Student: The target is a DUF4131 domain-containing protein from Thermodesulfobacteriales, possibly just one domain of it.

Target sequence: MKKLSLSILFLVLAAGAFWYMKHHGHKAYTVEEVLSQASALNGQRVCVRGTVRKPFSALVAGYFRLEGASGTSLHVITNGAVPQPETKTTVCGTFREAYRLGALSLPVIIVP

Starting minibinder: SLPELFERAAEVPDDEIEEYTIRIFVLRDAIRKVARSDGGESDEEKRRILARLQRRFDKLVDALERLIREREAERSQ

Predicted starting complex, target first:
């Protein structure tokens, strides 16, 4: 009973961990994929891969562009922390299809 | 005026104009956050931080206005 129960418990936990990672462990979008699905992803938390361009920090707020392979860019607004320029990174935050900046309305990722 | 500048910015589709506009809003957000802070910094230190942020903000606004004028001139040729 005890030894067999431990083996079954291990298998159940391993299967659960595998299932969890399979269903939750992917979905770093490319910049292009996010923009092609913008209305479906609006308001959702996403993770996006790209190259950091022109980071800008203002202490408690920050900004950078995340550039995809096609040269298409996504704007990223942060709480101040910005990655090193010209590096590949994965950024996670809330995607807004039409984030309002004065008279402009732009797709952005908001990092908490 | 700043609202008129942003309206002009929206009329000229350009990646660089968009970038400057966002940076200006980021600085404004930072200024508001610092101004609202009840943290441990002295009133004098807070004023120095705000003055530096305001100077950066003013420089970006001037740069955006110059950029918009440049793009408007290109379109009229």
């Amino acid at each position: 009973m005890k030894k067999l129960s431990l083996s079954i418990l291990f298998l159940v936990l391993a299967a659960g961990a595998f299932w969890y990672m399979k269903h939750h462990g992917h979905k770093a979008y490319t910049v292009e994929e996010v923009l092609s699905q913008a209305s479906a992803l609006n308001g959702q938390r996403v993770c996006v891969r790209g190259t950091v361009r022109k980071p800008f920090s203002a202490l408690v707020a920050g900004y950078f562009r995340l550039e995809g392979a096609s040269g298409t860019s996504l704007h990223v607004i942060t709480n101040g922390a910005v990655p090193q320029p010209e590096t590949k990174t994965t950024v996670c935050g809330t995607f807004r299809e039409a984030y309002r900046l004065g008279a402009l309305s732009l797709p952005v990722i908001i990092v908490p | 005026s700043l609202p008129e500048l942003f309206e002009r910015a929206a009329e000229v589709p350009d990646d660089e104009i968009e970038e400057y506009t966002i940076r200006i809003f980021v600085l404004r957000d930072a200024i508001r956050k610092v101004a609202r802070s009840d943290g441990g910094e002295s009133d004098e230190e807070k004023r120095r931080i705000l003055a530096r942020l305001q100077r950066r903000f003013d420089k970006l606004v001037d740069a955006l206005e110059r950029l918009i004028r440049e793009r408007e001139a290109e379109r009229s040729q």

How does the binder sit?

Tutor: Mainly along its second helix, against the target's strands and nearby loops. Binder I22 lies among target Y63, H75, L101 and L106, while binder V26 meets target F56, A61 and G62. The first helix touches target A103 and L104, and the third reaches F56, S57 and L59. All structures and binding effects here are computational estimates that only experiments could confirm.

Student: What does F6M/A30N do to the binder?

Tutor: It is expected to reduce affinity. M6, like F6, only grazes the target. A30 rests against target A58, and N30 extends to L59 and V60, hydrogen-bonding to the V60 backbone, but binder K33 loses its own bond there. The starting design remains the working design.

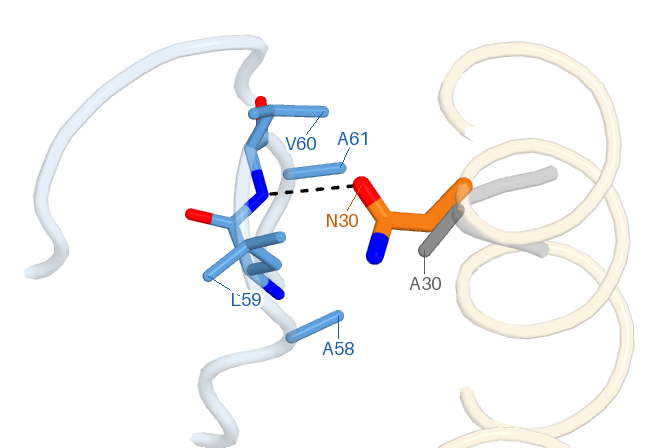
A30N beside target A58, L59 and V60, with the old side chain gray, the new one orange and target residues blue. Here and below, any dashes link polar atoms that lie close in one sampled model; only those that persist from model to model count as bonds in the text.

Student: And E18D/A30I?

Tutor: This mutant underperforms in silico. The shorter D18 loses the hydrogen bond to target H75. I30 trades target A58 for L59 and A61, and binder V26 leaves target F56. Either change could be responsible.

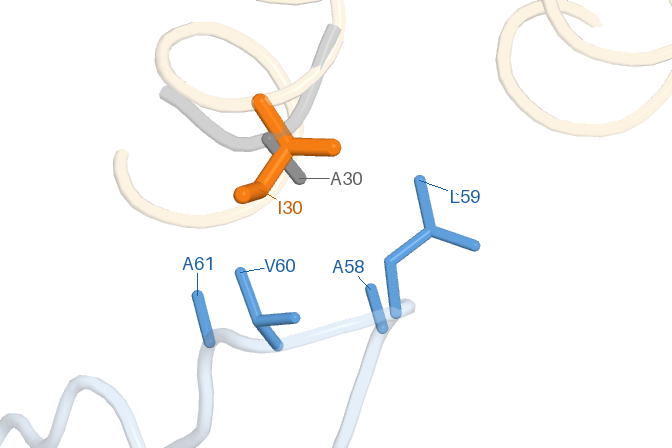
A30I near target A58, L59 and A61.

Student: What about D29H/L53W?

Tutor: It is inferior by the score. Position 29 hardly meets target A61 either way. W53 keeps target L59 and adds A58, but binder L27 and A30 lose A58, so the bulky ring may displace its neighbours.

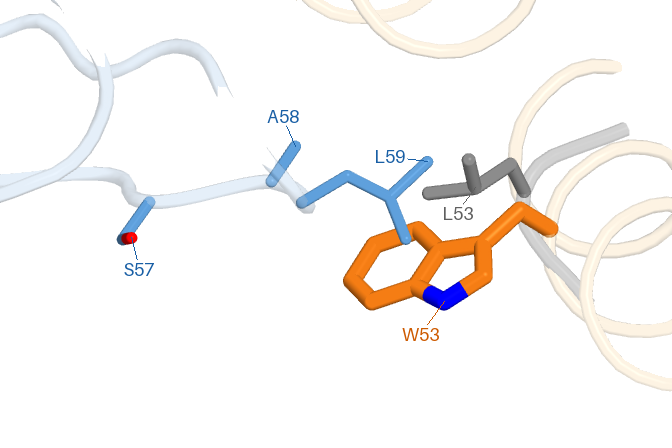
L53W with target S57, A58 and L59.

Student: How does T21V/I22F fare?

Tutor: The predicted effect is positive, and this becomes the working design. V21 replaces a hydroxyl with a methyl and adds target L101 to L104. F22 keeps the isoleucine's partners and also reaches target I77 and V108, while binder F25 gains target I77 and Y99. Fuller nonpolar packing plausibly outweighs the loss of a salt bridge and a hydrogen bond to target K54, though the credit belongs to the pair.

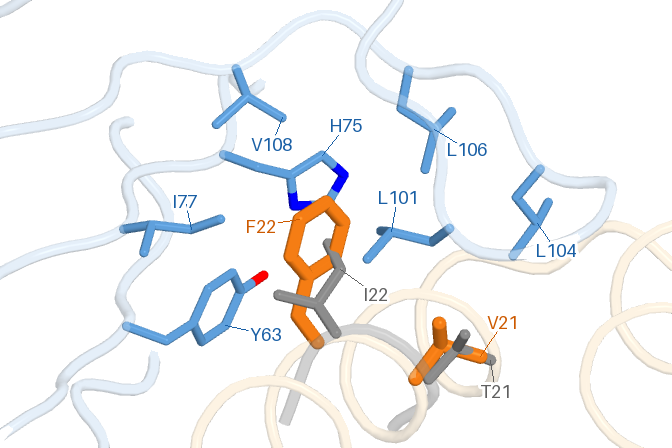
T21V/I22F among target Y63, I77, L101, L104 and V108.

Student: What happens with E7L/A30Y?

Tutor: It is less likely to bind than the working design, by the model. L7 settles against target A103, and Y30 spreads from A58 onto L59 and V60, but binder V26 and L27 both lose target F56. Position 30 may have little room for more than alanine.

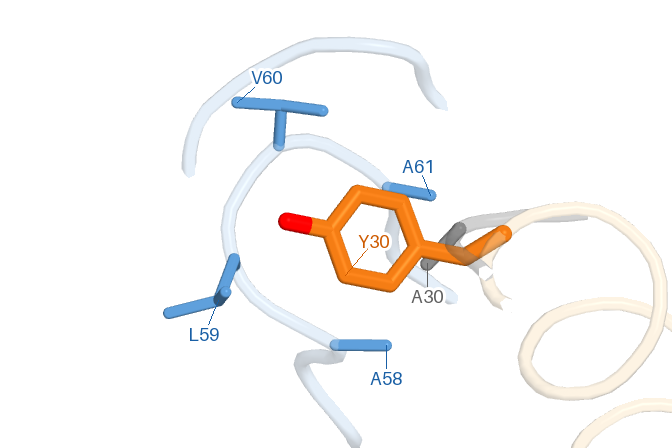
A30Y beside target A58, L59 and V60.

Student: And R23T/V34A?

Tutor: The predicted effect is negative. T23 still touches target F56, and position 34 stays marginal. Elsewhere, binder F25 loses target I77 and binder L27 loses target A58, hinting at a shift that the changed residues' own contacts don't explain.

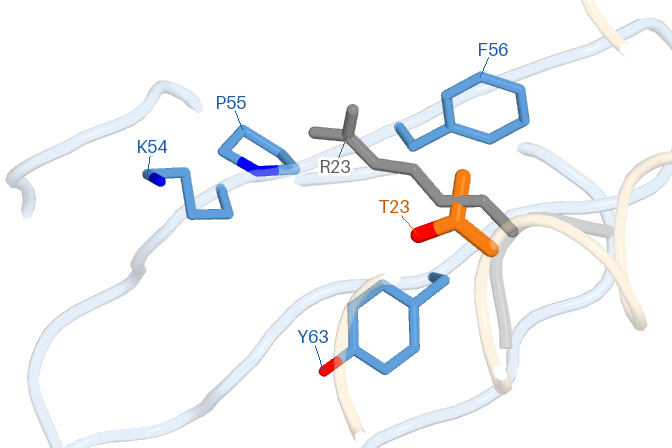
R23T near target K54, F56 and Y63.

Student: What about E19W/F22N?

Tutor: It is expected to reduce affinity sharply, and the binder cannot be placed reliably. A bulky ring replaces the glutamate beside target K54, and a small polar amide replaces the phenylalanine in a largely hydrophobic pocket. Both could hurt.

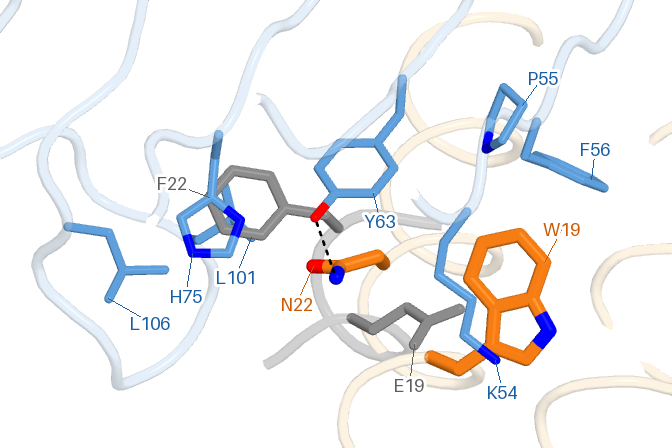
E19W/F22N with target K54, Y63, H75 and L101.

Student: How about F22Q/L27F?

Tutor: It is far inferior by the score, again without a dependable binding arrangement. Glutamine probably suits the pocket poorly, and F27 may crowd target F56 and A58, where leucine rests.

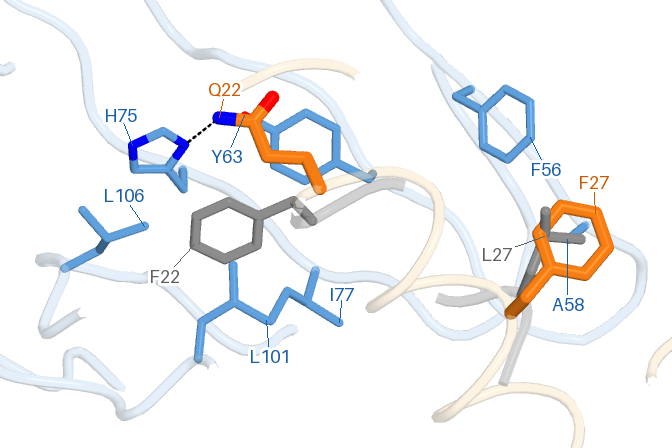
F22Q/L27F with target F56, A58, Y63 and L101.

Student: What does F22H/V26I give?

Tutor: It underperforms heavily in silico. H22 keeps most of the pocket contacts but loses target V108, and I26 adds target Y63. Binder F25 comes away from target I77 and Y99. Burying a more polar ring may be costly, as may extra bulk against the small target residues A61 and G62.

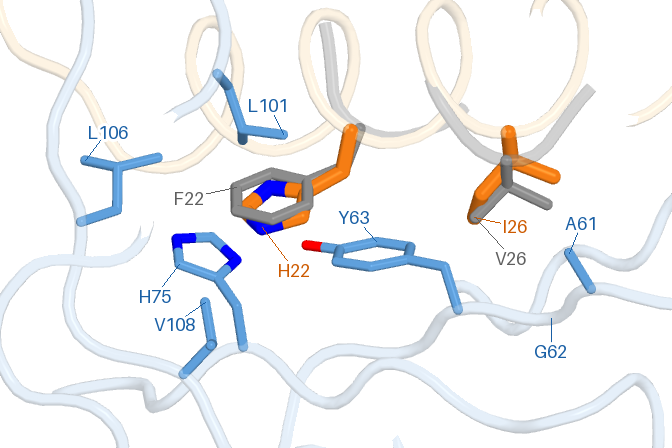
F22H/V26I among target A61, G62, Y63 and V108.

Student: And E19L/R56V?

Tutor: Predicted affinity is about the same, so the working design stays. L19 touches target Y63 as well as K54, while V56 gives up the hydrogen bond to the target S57 backbone. The effects may be small, or may cancel.

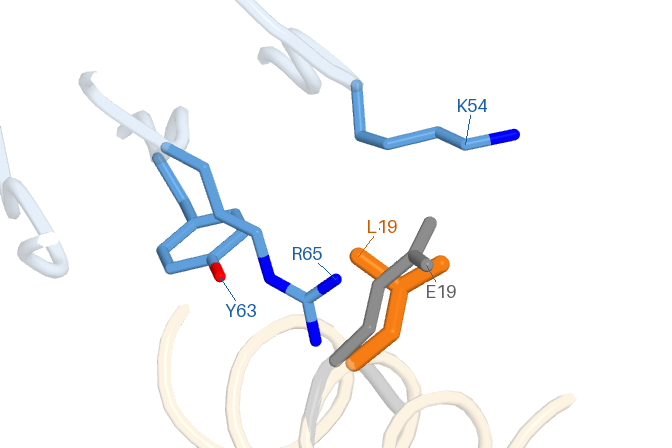
E19L near target K54, Y63 and R65.

Student: What about E19V/K33L?

Tutor: It is level by the score and is not kept. V19 lies against target K54 and R65. L33 still touches target V60 but cannot hydrogen-bond to its backbone, which suggests that bond is dispensable.

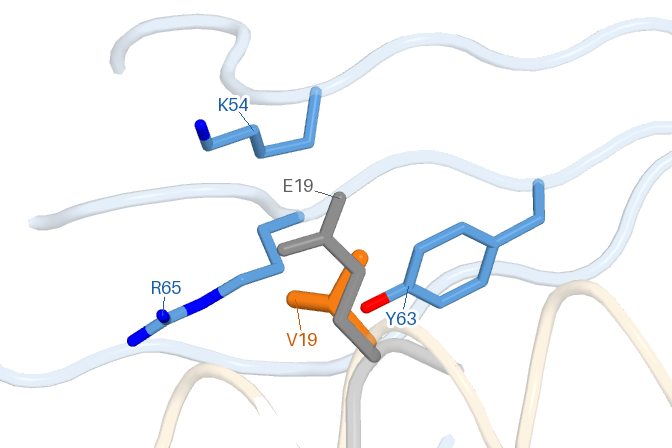
E19V near target K54, Y63 and R65.

Student: How does A10M/R56D do?

Tutor: It is much less likely to bind, by the model. M10 touches target A103 and L104 just as alanine does, and D56 loses the bond to target S57. The mutant with V56 also lacks that bond without a net penalty, so these contacts don't explain the drop. Methionine's bulk or the reversed charge might.

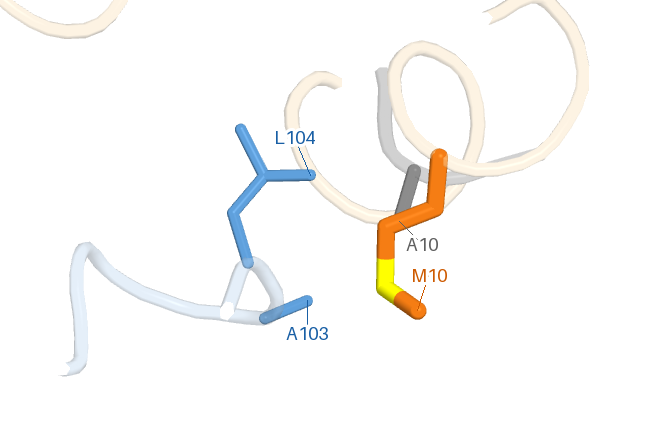
A10M against target A103 and L104.

Student: And F22V/R23K?

Tutor: The predicted effect is neutral, leaving the working design in place. V22 loses target L106 and V108 but keeps the rest of the pocket, and K23 adds target Y63 to F56. Being nonpolar may matter more at position 22 than being aromatic, although K23 could be compensating.

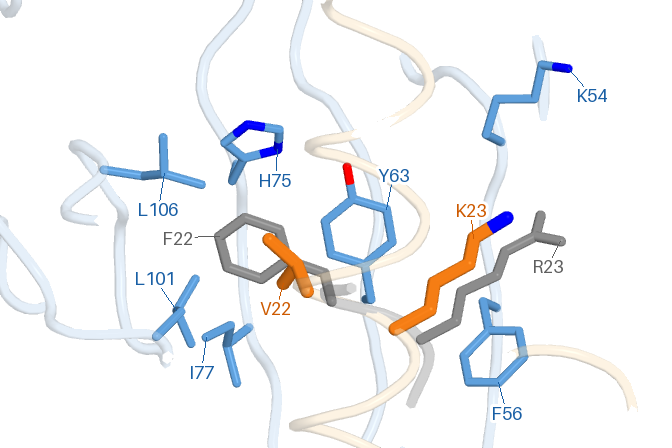
F22V/R23K with target F56, Y63, I77 and L101.

Student: What happens with E7D/E19D?

Tutor: It is expected to enhance affinity and becomes the working design, retaining V21 and F22. Where E7 only brushes target A103, D7 hydrogen-bonds to its backbone. Where E19 simply lies against target K54, D19 forms salt bridges with K54 and R65 and a hydrogen bond to Y63. Binder D15 also engages target R65. The shorter side chains seem to place their charges better, though their separate shares are unknown.

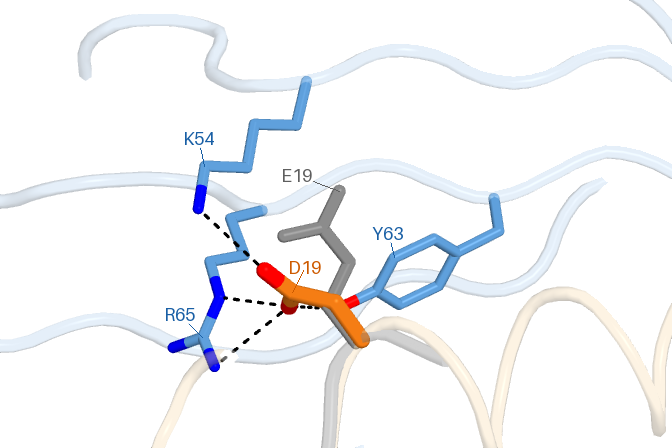
E19D with target K54, Y63 and R65.

Student: What about D7F/V26Q?

Tutor: The predicted effect is strongly negative, with no trustworthy placement of the binder. F7 cannot make the aspartate's hydrogen bond, and Q26 brings a longer, polar side chain to where valine fits against target F56, A61 and G62.

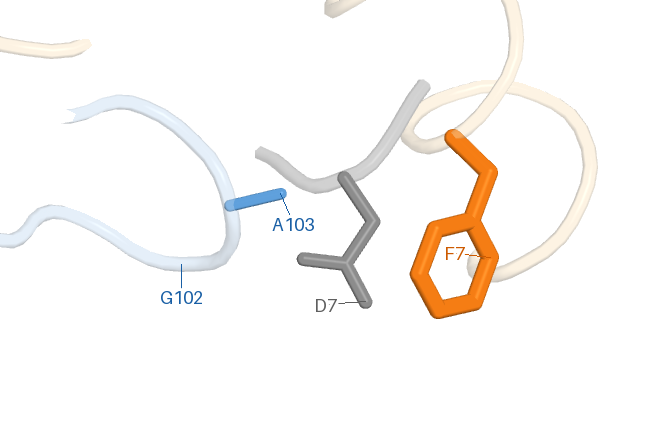
D7F near target G102 and A103, with the mutant laid onto the earlier design's pose.

Student: And D7R/R23M?

Tutor: It performs about equally in silico and is set aside. R7 loses the bond to target A103, while M23 keeps the contact with target F56. Unless methionine offsets the loss, that bond contributes little.

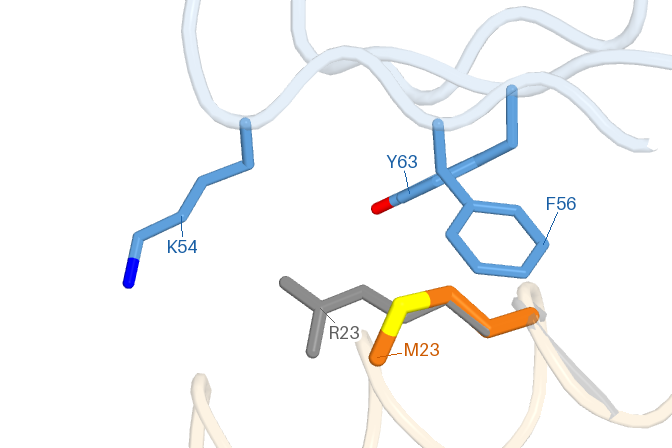
R23M near target K54, F56 and Y63.

Student: How about R23M/L53Q?

Tutor: It is about as likely to bind, by the model, so the working design holds. M23 touches target F56 and Y63, and Q53 keeps leucine's contact with target L59. Position 23 seems to need a long side chain more than a charge.

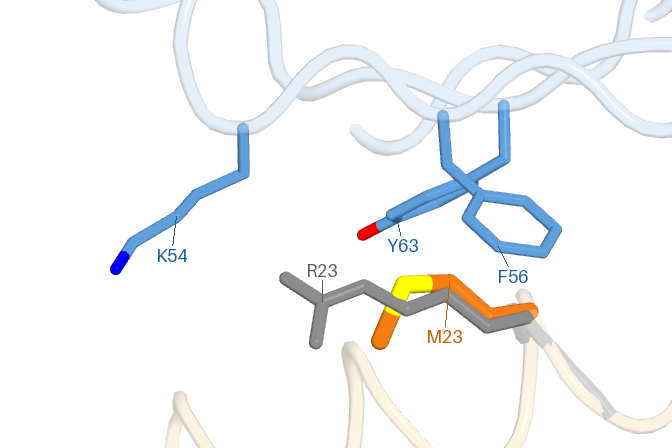
R23M alongside target K54, F56 and Y63.

Student: What does D15E/F22Q do?

Tutor: It is inferior by the score. E15 keeps a backbone hydrogen bond to target R65 but loses the salt bridge. Q22 loses target L106 and V108 and hydrogen-bonds to H75, while binder E18 loses its own bond to that histidine. The new bond apparently does not repay these losses.

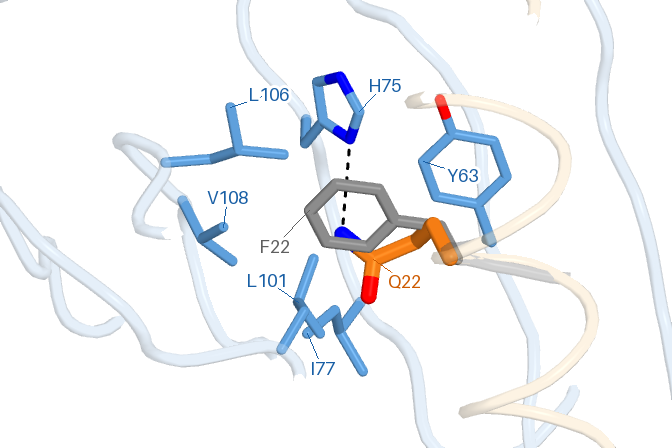
F22Q among target Y63, H75, I77 and L101.

Student: Which design comes out best overall?

Tutor: The one carrying E7D/E19D/T21V/I22F. It far outperforms the start in silico, and its interface is predicted with confidence.

Final sequence: SLPELFDRAAEVPDDEIEDYVFRIFVLRDAIRKVARSDGGESDEEKRRILARLQRRFDKLVDALERLIREREAERSQ

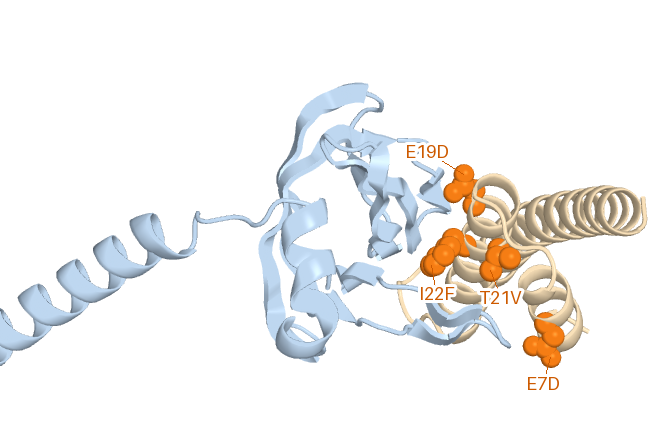
The whole final complex, with the target pale blue, the binder pale orange and side chains that differ from the start as orange spheres.

Student: So what does this target want from a binder?

Tutor: The predictions favor a nonpolar centre on the second helix. Binder F22 fills the pocket of target Y63, H75, I77, L101, L106 and V108, flanked by binder V21 and F25, with a compact V26 against target F56, A61 and G62. Beside this centre they favor acidic residues: binder D15, E18 and D19 facing target R65, with D19 also reaching K54 and Y63. Binder positions 7, 23, 33 and 56 seem to tolerate some substitutions.

Because every mutant pairs changes, the cautions are inferences. The predictions disfavor polar residues at binder position 22, anything larger than valine at 26 or alanine at 30, and probably tryptophan at 53. Extra contacts appear to help little when they cost neighbouring residues their hold on the target.